User: I'm trying to understand what makes a nanobody bind a coiled, helical protein. The site looks awkward: a strip of small, greasy side chains runs along the helices, but acids and lysines crowd its edges. A binder has to bury oily surface there without stranding any charge. The target is a coil containing protein from unclassified Caudoviricetes, the tailed phages, possibly just one domain of it.
Target sequence: MSNEMTVKQATSLIQEKKAQVARMTSIFRAAKDDLALVQAATNSMIESGEIDLDAMEAIHNKAEQLKEVFAQITLETSMD
Starting nanobody: EVQLVESGGGLVQAGGSLRLSCVASGISISGNFLAWYRQPPGNERDWVATIISKYTAYADSVKGRFTVSRDNAKNTLYLQMNSLEPEDTATYYCWDSDNFIWGQGTLVTVSS

Predicted complex (target, then binder):
Amino acid sequence: MSNEMTVKQATSLIQEKKAQVARMTSIFRAAKDDLALVQAATNSMIESGEIDLDAMEAIHNKAEQLKEVFAQITLETSMD
Amino acid sequence: EVQLVESGGGLVQAGGSLRLSCVASGISISGNFLAWYRQPPGNERDWVATIISKYTAYADSVKGRFTVSRDNAKNTLYLQMNSLEPEDTATYYCWDSDNFIWGQGTLVTVSS
């Protein structure tokens, strides 16, 4: 009884950690791709001398979001 | 309930064209970073294209053949795929990068 529950607990923790790693990996990949587009958009605005306010707002919001993502990752890795 | 629902996949011959749609519900996609990814059979999910405002970026393998676009009034993201190759065979997923939401996927099969 208690040994079977311990093995089930370990298996559940392993699956939970695998899911957490997969989620973080997806977020990191998307963040990399988003930042590449941020760079392309800002370079285009610099070259043209024209500001796209909708794009600037989206870039600002992306920066705020990524700050939160990195804060969450730091908390999770320090708790390991 | 927040959902992204892809459609427009199917079987097409090499050299053909398809247009994929991704309709969002429960959120507005206006002003969000949006992307298409694809997962070839037995492989990892690969980036295809990303869009914000009027700016777009593409993977080298699809550049010049695929066009990402969106219609904010219809809350819809599109992927126009031209000159399709068998190597484009994959399940295509839309991704809202601001809300961290995947769609369910739509299968595209390109026969030689």
How does the starting design meet that surface?

Expert: Mostly with its three binding loops, the CDRs. In CDR1, F33 packs on the target's D34, L37, V38, A58 and K62. In CDR2, T50 and I52 lie on the target's L37, and Y55 covers a patch around its A41, S44 and A55. In CDR3, W95 packs on the target's A30, S97 and D98 engage its K62, and F100 reaches its I27, Q65 and V69. Framework residues help at the edge: the binder's Y37 hydrogen-bonds to the target's D33, and its E44 forms a salt bridge with the target's R29. Bear in mind that structures and binding effects alike are computed here, not measured, so experiments might disagree.

User: Let me start with F33, then, since it touches so much. Does F33S weaken or strengthen binding to the target?

Expert: It weakens it, by a large margin in the prediction. With S33 the model no longer settles on a confident placement of the binder, so there are no new contacts to trust. The likely reason is size and polarity: serine is small and polar, and can't replace the oily surface that phenylalanine buries against the target's L37, V38 and A58. The starting design remains the current lead.

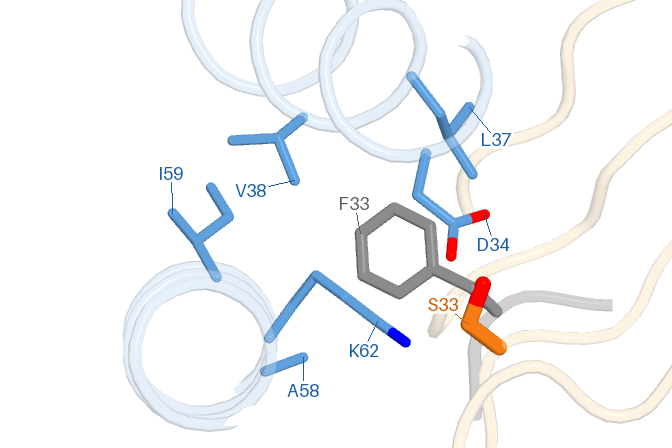
Close-up of F33S, with the old side chain in gray, the new one in orange and the target's D34, L37, V38, A58, I59 and K62 in blue. These views use one predicted model apiece and draw its polar contacts as dashes; the description keeps to bonds found in a majority of the models.

User: Next, a double mutation, I52T/S97P. In CDR2, I52 packs on the target's L37 and A58. In CDR3, S97 hydrogen-bonds to the target's D34 and K62, with a further backbone hydrogen bond to K62. Is the I52T/S97P variant a stronger binder than the current lead?

Expert: No, it's predicted to be much weaker. Again the model finds no placement it is sure of, so the new residues' contacts can't be read. Threonine is less greasy than isoleucine, and proline stiffens the backbone and lacks serine's hydroxyl, so either change could plausibly hurt. Because they arrive together, the loss can't be pinned on one of them. The lead is unchanged.

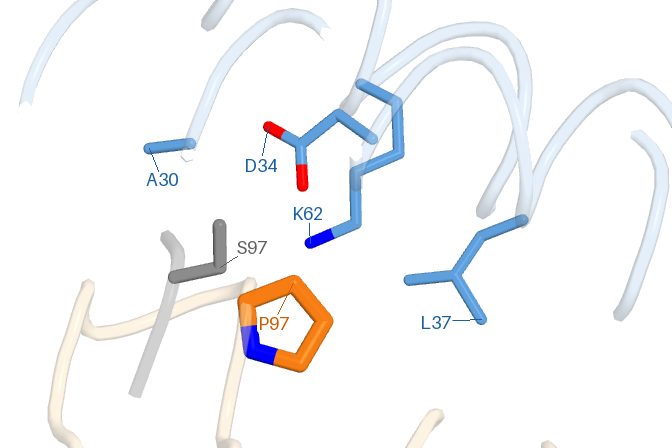
Close-up of S97P from the I52T/S97P design, with the target's A30, D34, L37 and K62 drawn.

User: What about the far end of CDR3? F100 packs on the target's I27, Q65 and V69. Is the F100I variant an improvement over the current lead for binding the target?

Expert: No, it's on par in the prediction. I100 still packs on the target's I27 but gives up steady contact with Q65 and V69. Isoleucine is smaller than phenylalanine but still greasy, which may be enough at this spot. The starting design stays in the lead.

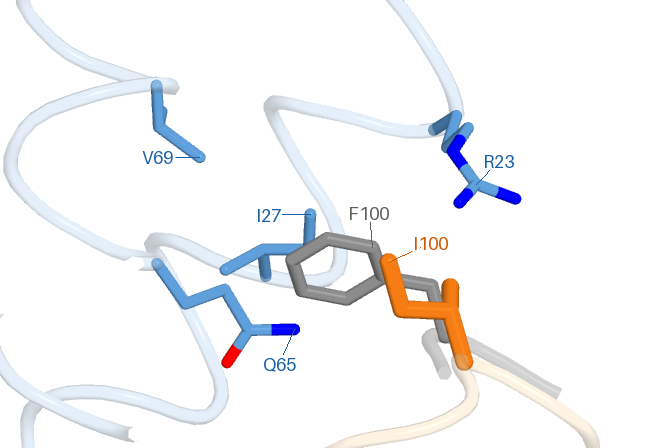
Close-up of F100I, with the target's R23, I27, Q65 and V69 drawn.

User: Now N32H in CDR1, right beside F33. N32 has no steady contact with the target. Does the mutation weaken or strengthen binding?

Expert: It strengthens it, according to the model, so N32H becomes the current lead. H32 doesn't make steady contact with the target either, so the contacts don't explain the gain. An indirect effect on the neighboring loop residues is possible, but nothing here demonstrates one.

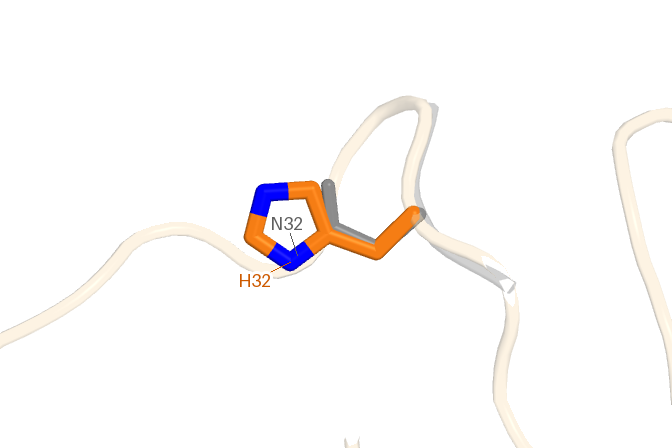
Close-up of N32H, where no target residue lies close enough to be drawn.

User: On top of N32H, take Y55F/F100L. Y55 in CDR2 packs on the target's A41, S44, D52 and A55, and F100 in CDR3 still covers I27, Q65 and V69. Is this design a stronger binder than the current lead?

Expert: No, it's predicted to be equivalent. F55 keeps all four of Y55's contacts, while L100 only grazes the target's Q65. Elsewhere, the binder's F33 loses the target's I59, and S97 loses its backbone hydrogen bond to K62. Both new side chains are still greasy, which may be why the design holds level, though the pair can't show what each does alone. N32H stays in the lead.

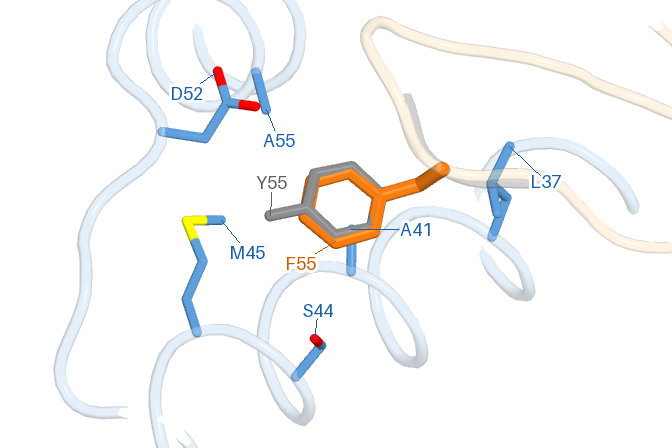
Close-up of Y55F from the Y55F/F100L design, with the target's L37, A41, S44, M45, D52 and A55 drawn.

User: S53, also in CDR2, hydrogen-bonds to the target's D52 and packs on its A55. Is the S53A variant an improvement over the current lead?

Expert: No, the prediction puts it on par. A53 still packs on the target's A55 but can't make the hydrogen bond to D52, and F33 loses its contact with L37. The likely lesson is that this hydrogen bond, out at the edge of the site, contributes little. The lead doesn't change.

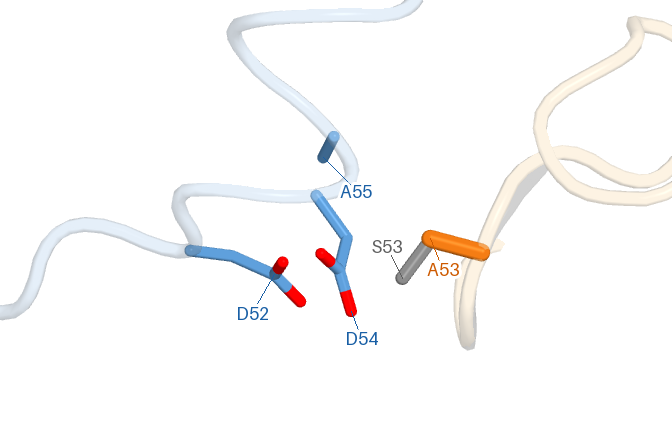
Close-up of S53A, with the target's D52, D54 and A55 drawn.

User: A few positions along CDR2, T56 makes only marginal contact with the target's L37. Does T56A weaken or strengthen binding?

Expert: It strengthens it in the prediction, and N32H/T56A takes over as the current lead. A56 touches L37 as lightly as T56 did. The new contacts come from other binder residues: A57 on the target's L37, W95 on I27, and W102 on S26. Perhaps the smaller side chain lets the binder sit a little closer, but that's only an inference.

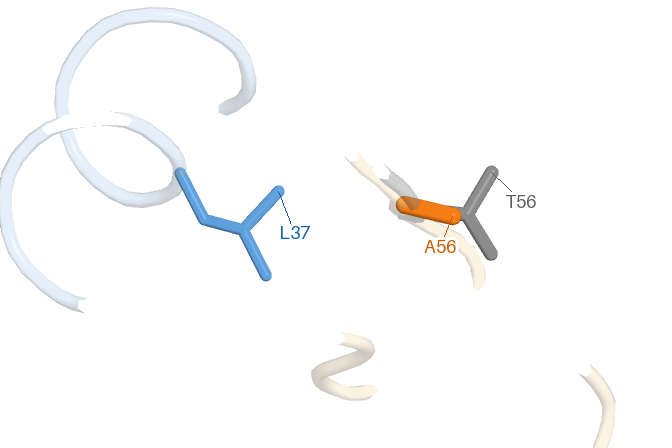
Close-up of T56A, with the target's L37 drawn.

User: Back to F33, which in this lead packs on the target's D34, L37, V38, A58, I59 and K62. Serine is small and polar, but isoleucine is greasy. Is the F33I variant a stronger binder than the current lead?

Expert: No, much weaker, the model predicts. I33 leaves it without a confident placement, just as S33 does. So greasiness alone doesn't seem to be enough here. Isoleucine lacks the broad, flat ring of phenylalanine, and that ring is probably what this pocket needs. N32H/T56A remains the lead.

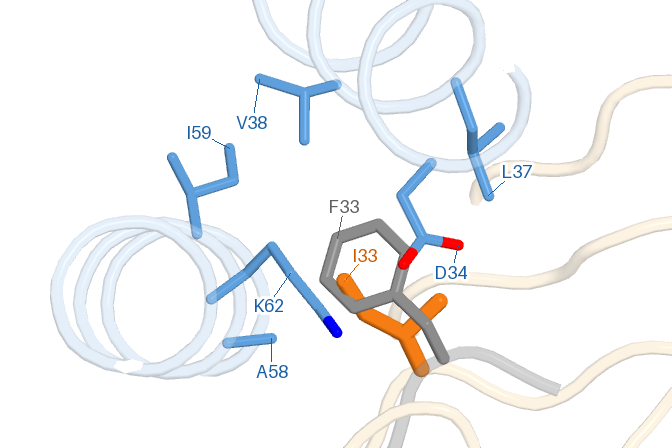
Close-up of F33I, with the target's D34, L37, V38, A58, I59 and K62 drawn.

User: Another pair, I52V/A57R, both in CDR2. I52 packs on the target's L37 and A58, and A57 packs on L37. Is this design an improvement over the current lead for binding the target?

Expert: Yes, a predicted improvement, so the lead is now N32H/I52V/T56A/A57R. V52 keeps L37 but drops A58. R57 spreads over the target's A36, L37 and A40, probably because arginine's long chain can cover more surface than alanine's single methyl. That makes R57 the likelier source of the gain, but neither mutation is tested alone.

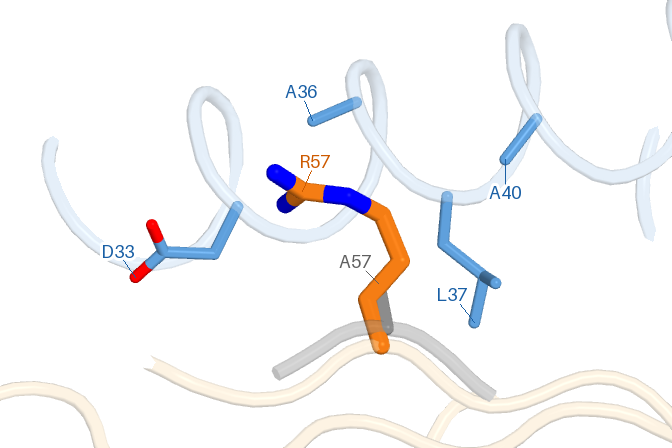
Close-up of A57R from the I52V/A57R design, with the target's D33, A36, L37 and A40 drawn.

User: T50 sits at the start of CDR2 and packs on the target's L37. Valine has nearly the same shape and is greasier. Does T50V weaken or strengthen binding?

Expert: It weakens it, in the model's estimate. V50 still packs on L37, so the contacts don't account for the drop. What valine lacks is threonine's hydroxyl, so some polarity may matter here, though no hydrogen bond to the target is seen from T50. The lead stands.

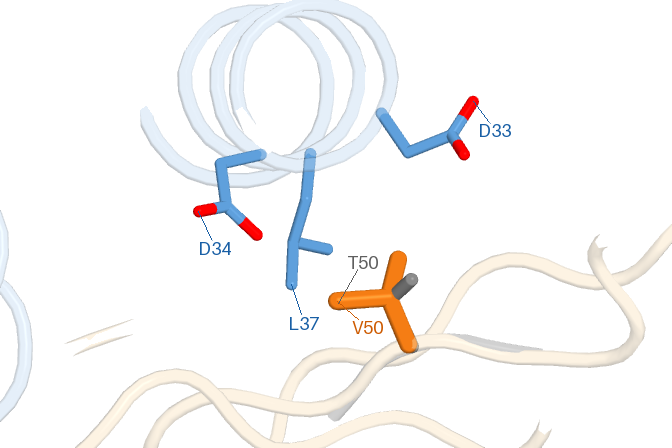
Close-up of T50V, with the target's D33, D34 and L37 drawn.

User: In CDR3, D98 forms a salt bridge with the target's K62 and a backbone hydrogen bond to its Q65. Is the D98H variant a stronger binder than the current lead?

Expert: No, it's expected to be equivalent. H98 gives up the salt bridge but keeps the backbone hydrogen bond to Q65. Elsewhere, the binder's Y55 gains contact with the target's M45, and W95 with S26. The salt bridge seems dispensable, at least when a polar side chain takes its place. The lead is unchanged.

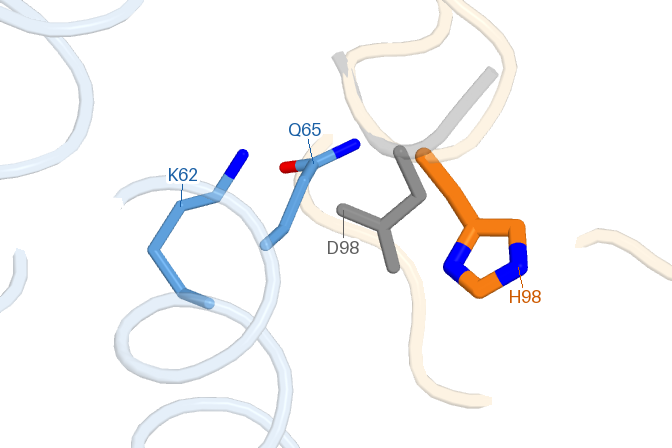
Close-up of D98H, with the target's K62 and Q65 drawn.

User: Now Y55R/A56I in CDR2. Y55 packs on the target's A41, S44, D52 and A55, while A56 barely meets L37. An arginine near D52 sounds promising. Is this design an improvement over the current lead?

Expert: No, it's a step backward in the prediction. R55 does form a salt bridge with the target's D52 and still packs on A41, but it loses S44 and A55. I56 touches L37 no more than A56 does. S97 gains a hydrogen bond to K62, while S53 loses its own to D52. The new charge pair may not repay the lost aromatic packing, but the bulkier I56 could also be to blame, and the pair doesn't separate them. The lead holds.

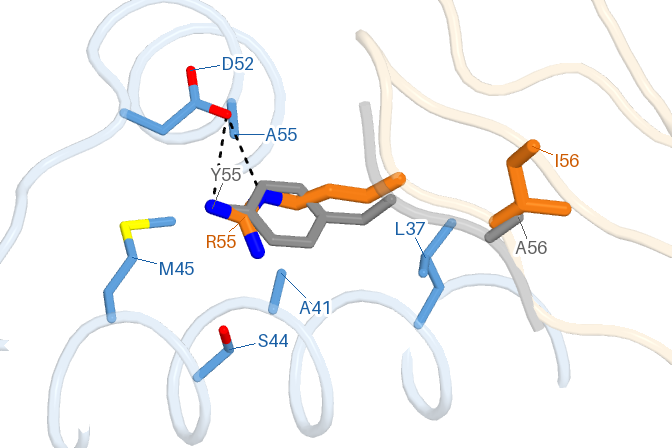
Close-up of Y55R/A56I, with the target's L37, A41, S44, M45, D52 and A55 drawn.

User: S53 again, with its hydrogen bond to the target's D52 and its packing on A55. Does S53D, which puts an acid near other acids, weaken or strengthen binding?

Expert: Neither; it's steady in the prediction. D53 still packs on A55, but its negative charge now sits close to the target's D52 and D54. W95 also picks up contact with S26. Like charges repel, yet little seems to be lost, perhaps because this edge is open enough to water to soften the effect. The lead stays put.

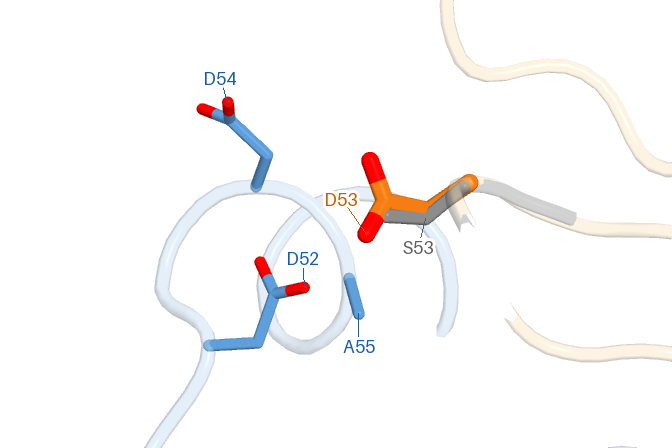
Close-up of S53D, with the target's D52, D54 and A55 drawn.

User: Isoleucine holds level at F100. What if the side chain goes altogether? F100 packs on the target's I27, Q65 and V69. Is the F100G variant a stronger binder than the current lead?

Expert: No, it's predicted to be weaker. G100 makes no steady contact with the target, and W102 loses S26, although S97 gains a hydrogen bond to K62. Glycine has no side chain to bury, which probably explains the loss. The lead doesn't move.

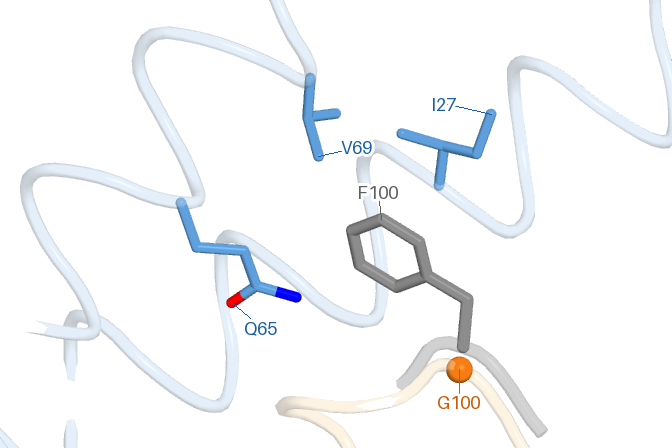
Close-up of F100G, with the target's I27, Q65 and V69 drawn.

User: S28 in CDR1 has no steady contact with the target. Is the S28T variant an improvement over the current lead?

Expert: No, it's on par, the model suggests. T28 doesn't reach the target either. W95 gains contact with S26, with no visible benefit. A small polar residue replaces another away from the interface, so little change is unsurprising. The lead is the same.

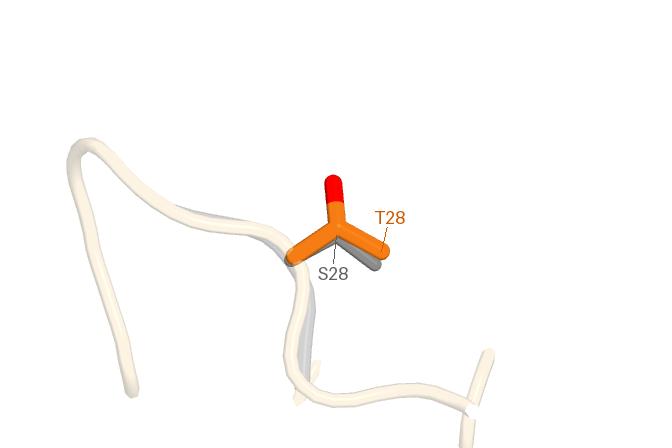
Close-up of S28T, where no target residue lies close enough to be drawn.

User: And S28T together with F100G, so that S28 has no target contact to lose but F100 gives up I27, Q65 and V69? Does the pair weaken or strengthen binding?

Expert: It weakens it, by prediction. Neither T28 nor G100 holds steady contact with the target. W102 again loses S26, and S97 again gains its hydrogen bond to K62. Since S28T alone is level and F100G alone is weaker, the missing phenylalanine is the likely cause. The lead remains.

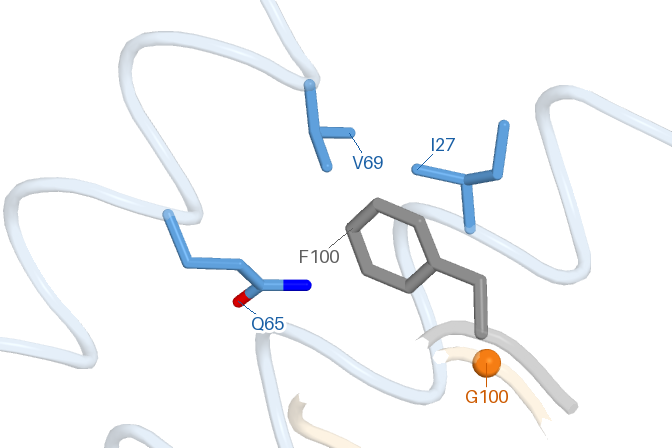
Close-up of F100G from the S28T/F100G design, with the target's I27, Q65 and V69 drawn.

User: Then Y55F by itself. Y55 packs on the target's A41, S44, D52 and A55. Is the Y55F variant a stronger binder than the current lead?

Expert: No, the prediction calls it equivalent. F55 keeps those contacts and adds M45, while K54 packs on D52 and W95 on S26. The aromatic ring appears to do the work here, with tyrosine's hydroxyl adding little. The lead is unchanged.

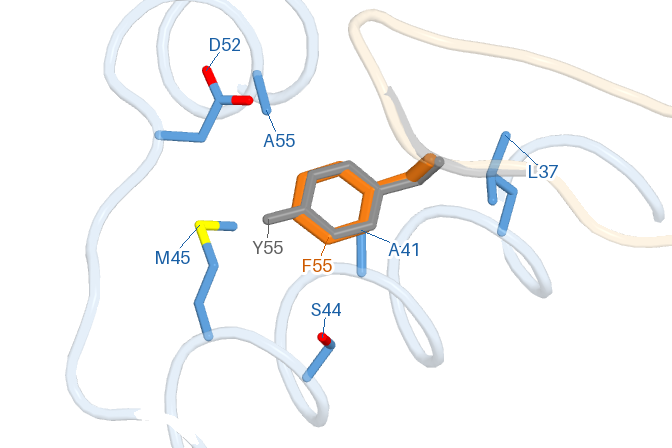
Close-up of Y55F, with the target's L37, A41, S44, M45, D52 and A55 drawn.

User: D98 tolerates histidine. What about a greasy residue in place of its salt bridge to the target's K62? Is the D98I variant an improvement over the current lead?

Expert: No, it's a step backward, as modelled. I98 keeps the backbone hydrogen bond to Q65 but has no salt bridge. H98 lacks that salt bridge too and stays level, so its loss can't be the whole story. More likely, a greasy side chain is a poor neighbor for a charged lysine. The lead stays.

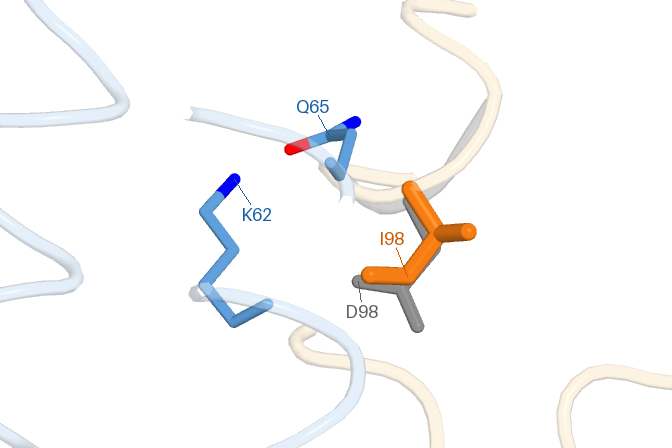
Close-up of D98I, with the target's K62 and Q65 drawn.

User: One more idea for F33, with its packing on the target's D34, L37, V38, A58, I59 and K62. Tyrosine keeps the ring and adds a hydroxyl. Does F33Y weaken or strengthen binding?

Expert: It weakens it, and the predicted drop is large. Y33 keeps every contact except I59, so the contacts explain only part of it. The added hydroxyl is probably unwelcome in such a tight, greasy spot. The lead is still N32H/I52V/T56A/A57R.

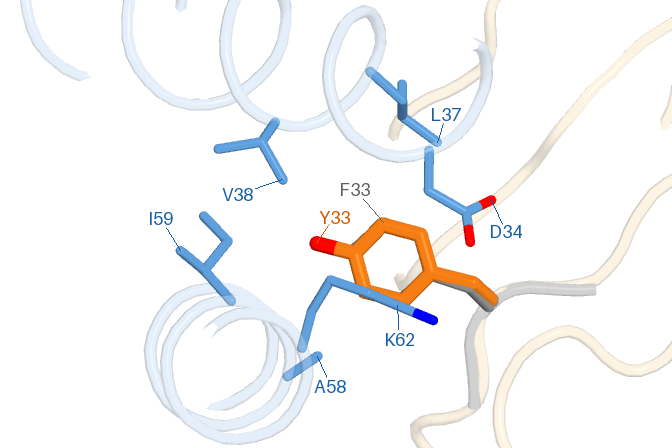
Close-up of F33Y, with the target's D34, L37, V38, A58, I59 and K62 drawn.

User: So where does that leave the best design?

Expert: With those four mutations, N32H/I52V/T56A/A57R. It is predicted to bind far better than the starting nanobody, and the model is confident of its interface. Whether it binds in reality is unknown.
Final sequence: EVQLVESGGGLVQAGGSLRLSCVASGISISGHFLAWYRQPPGNERDWVATIVSKYARYADSVKGRFTVSRDNAKNTLYLQMNSLEPEDTATYYCWDSDNFIWGQGTLVTVSS

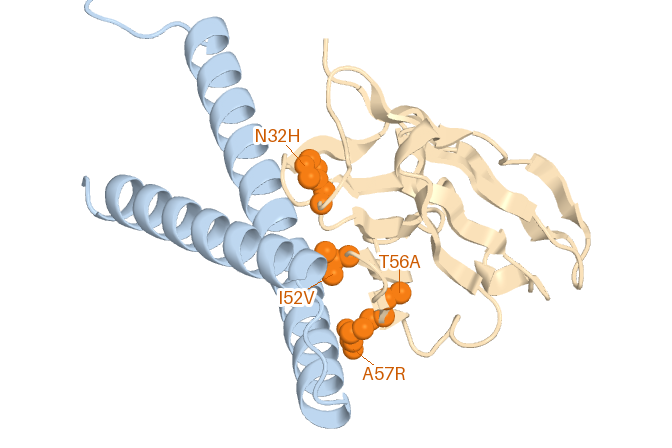
The whole final complex, with the target in pale blue, the binder in pale orange and the side chains that differ from the start as orange spheres.

User: What does this target want from a binder, then?

Expert: Above all, the predictions favor a phenylalanine at position 33, buried among the target's L37, V38, A58 and I59. Serine, isoleucine and tyrosine all cost a great deal there, so size, greasiness and an aromatic ring without a hydroxyl seem to be needed together.

Around that anchor, the demands are looser. Position 100 wants a greasy side chain near the target's I27: isoleucine matches phenylalanine, but glycine loses ground. Position 55 suits an aromatic ring, either tyrosine or phenylalanine. Arginine there comes out weaker, though only in a pair with A56I. Position 50 favors threonine over valine, for reasons the contacts don't show. At 98, beside the target's K62, aspartate or histidine serves, but isoleucine doesn't.

Over the target's A36, L37 and A40, the long arm of R57 looks useful, with the caveat that it arrives together with I52V. Small A56 beside it is favored over threonine. H32 helps without touching the target, a reminder that contacts don't tell the whole story.

Position 53 is forgiving: serine, alanine and aspartate all come out level. What the predictions advise against is shrinking or adding polarity to the F33 anchor, emptying position 100, putting grease against K62, or assuming that a new salt bridge will pay for lost packing. The I52T/S97P pair also fares very badly, so both of those positions call for caution, even though the culprit isn't known.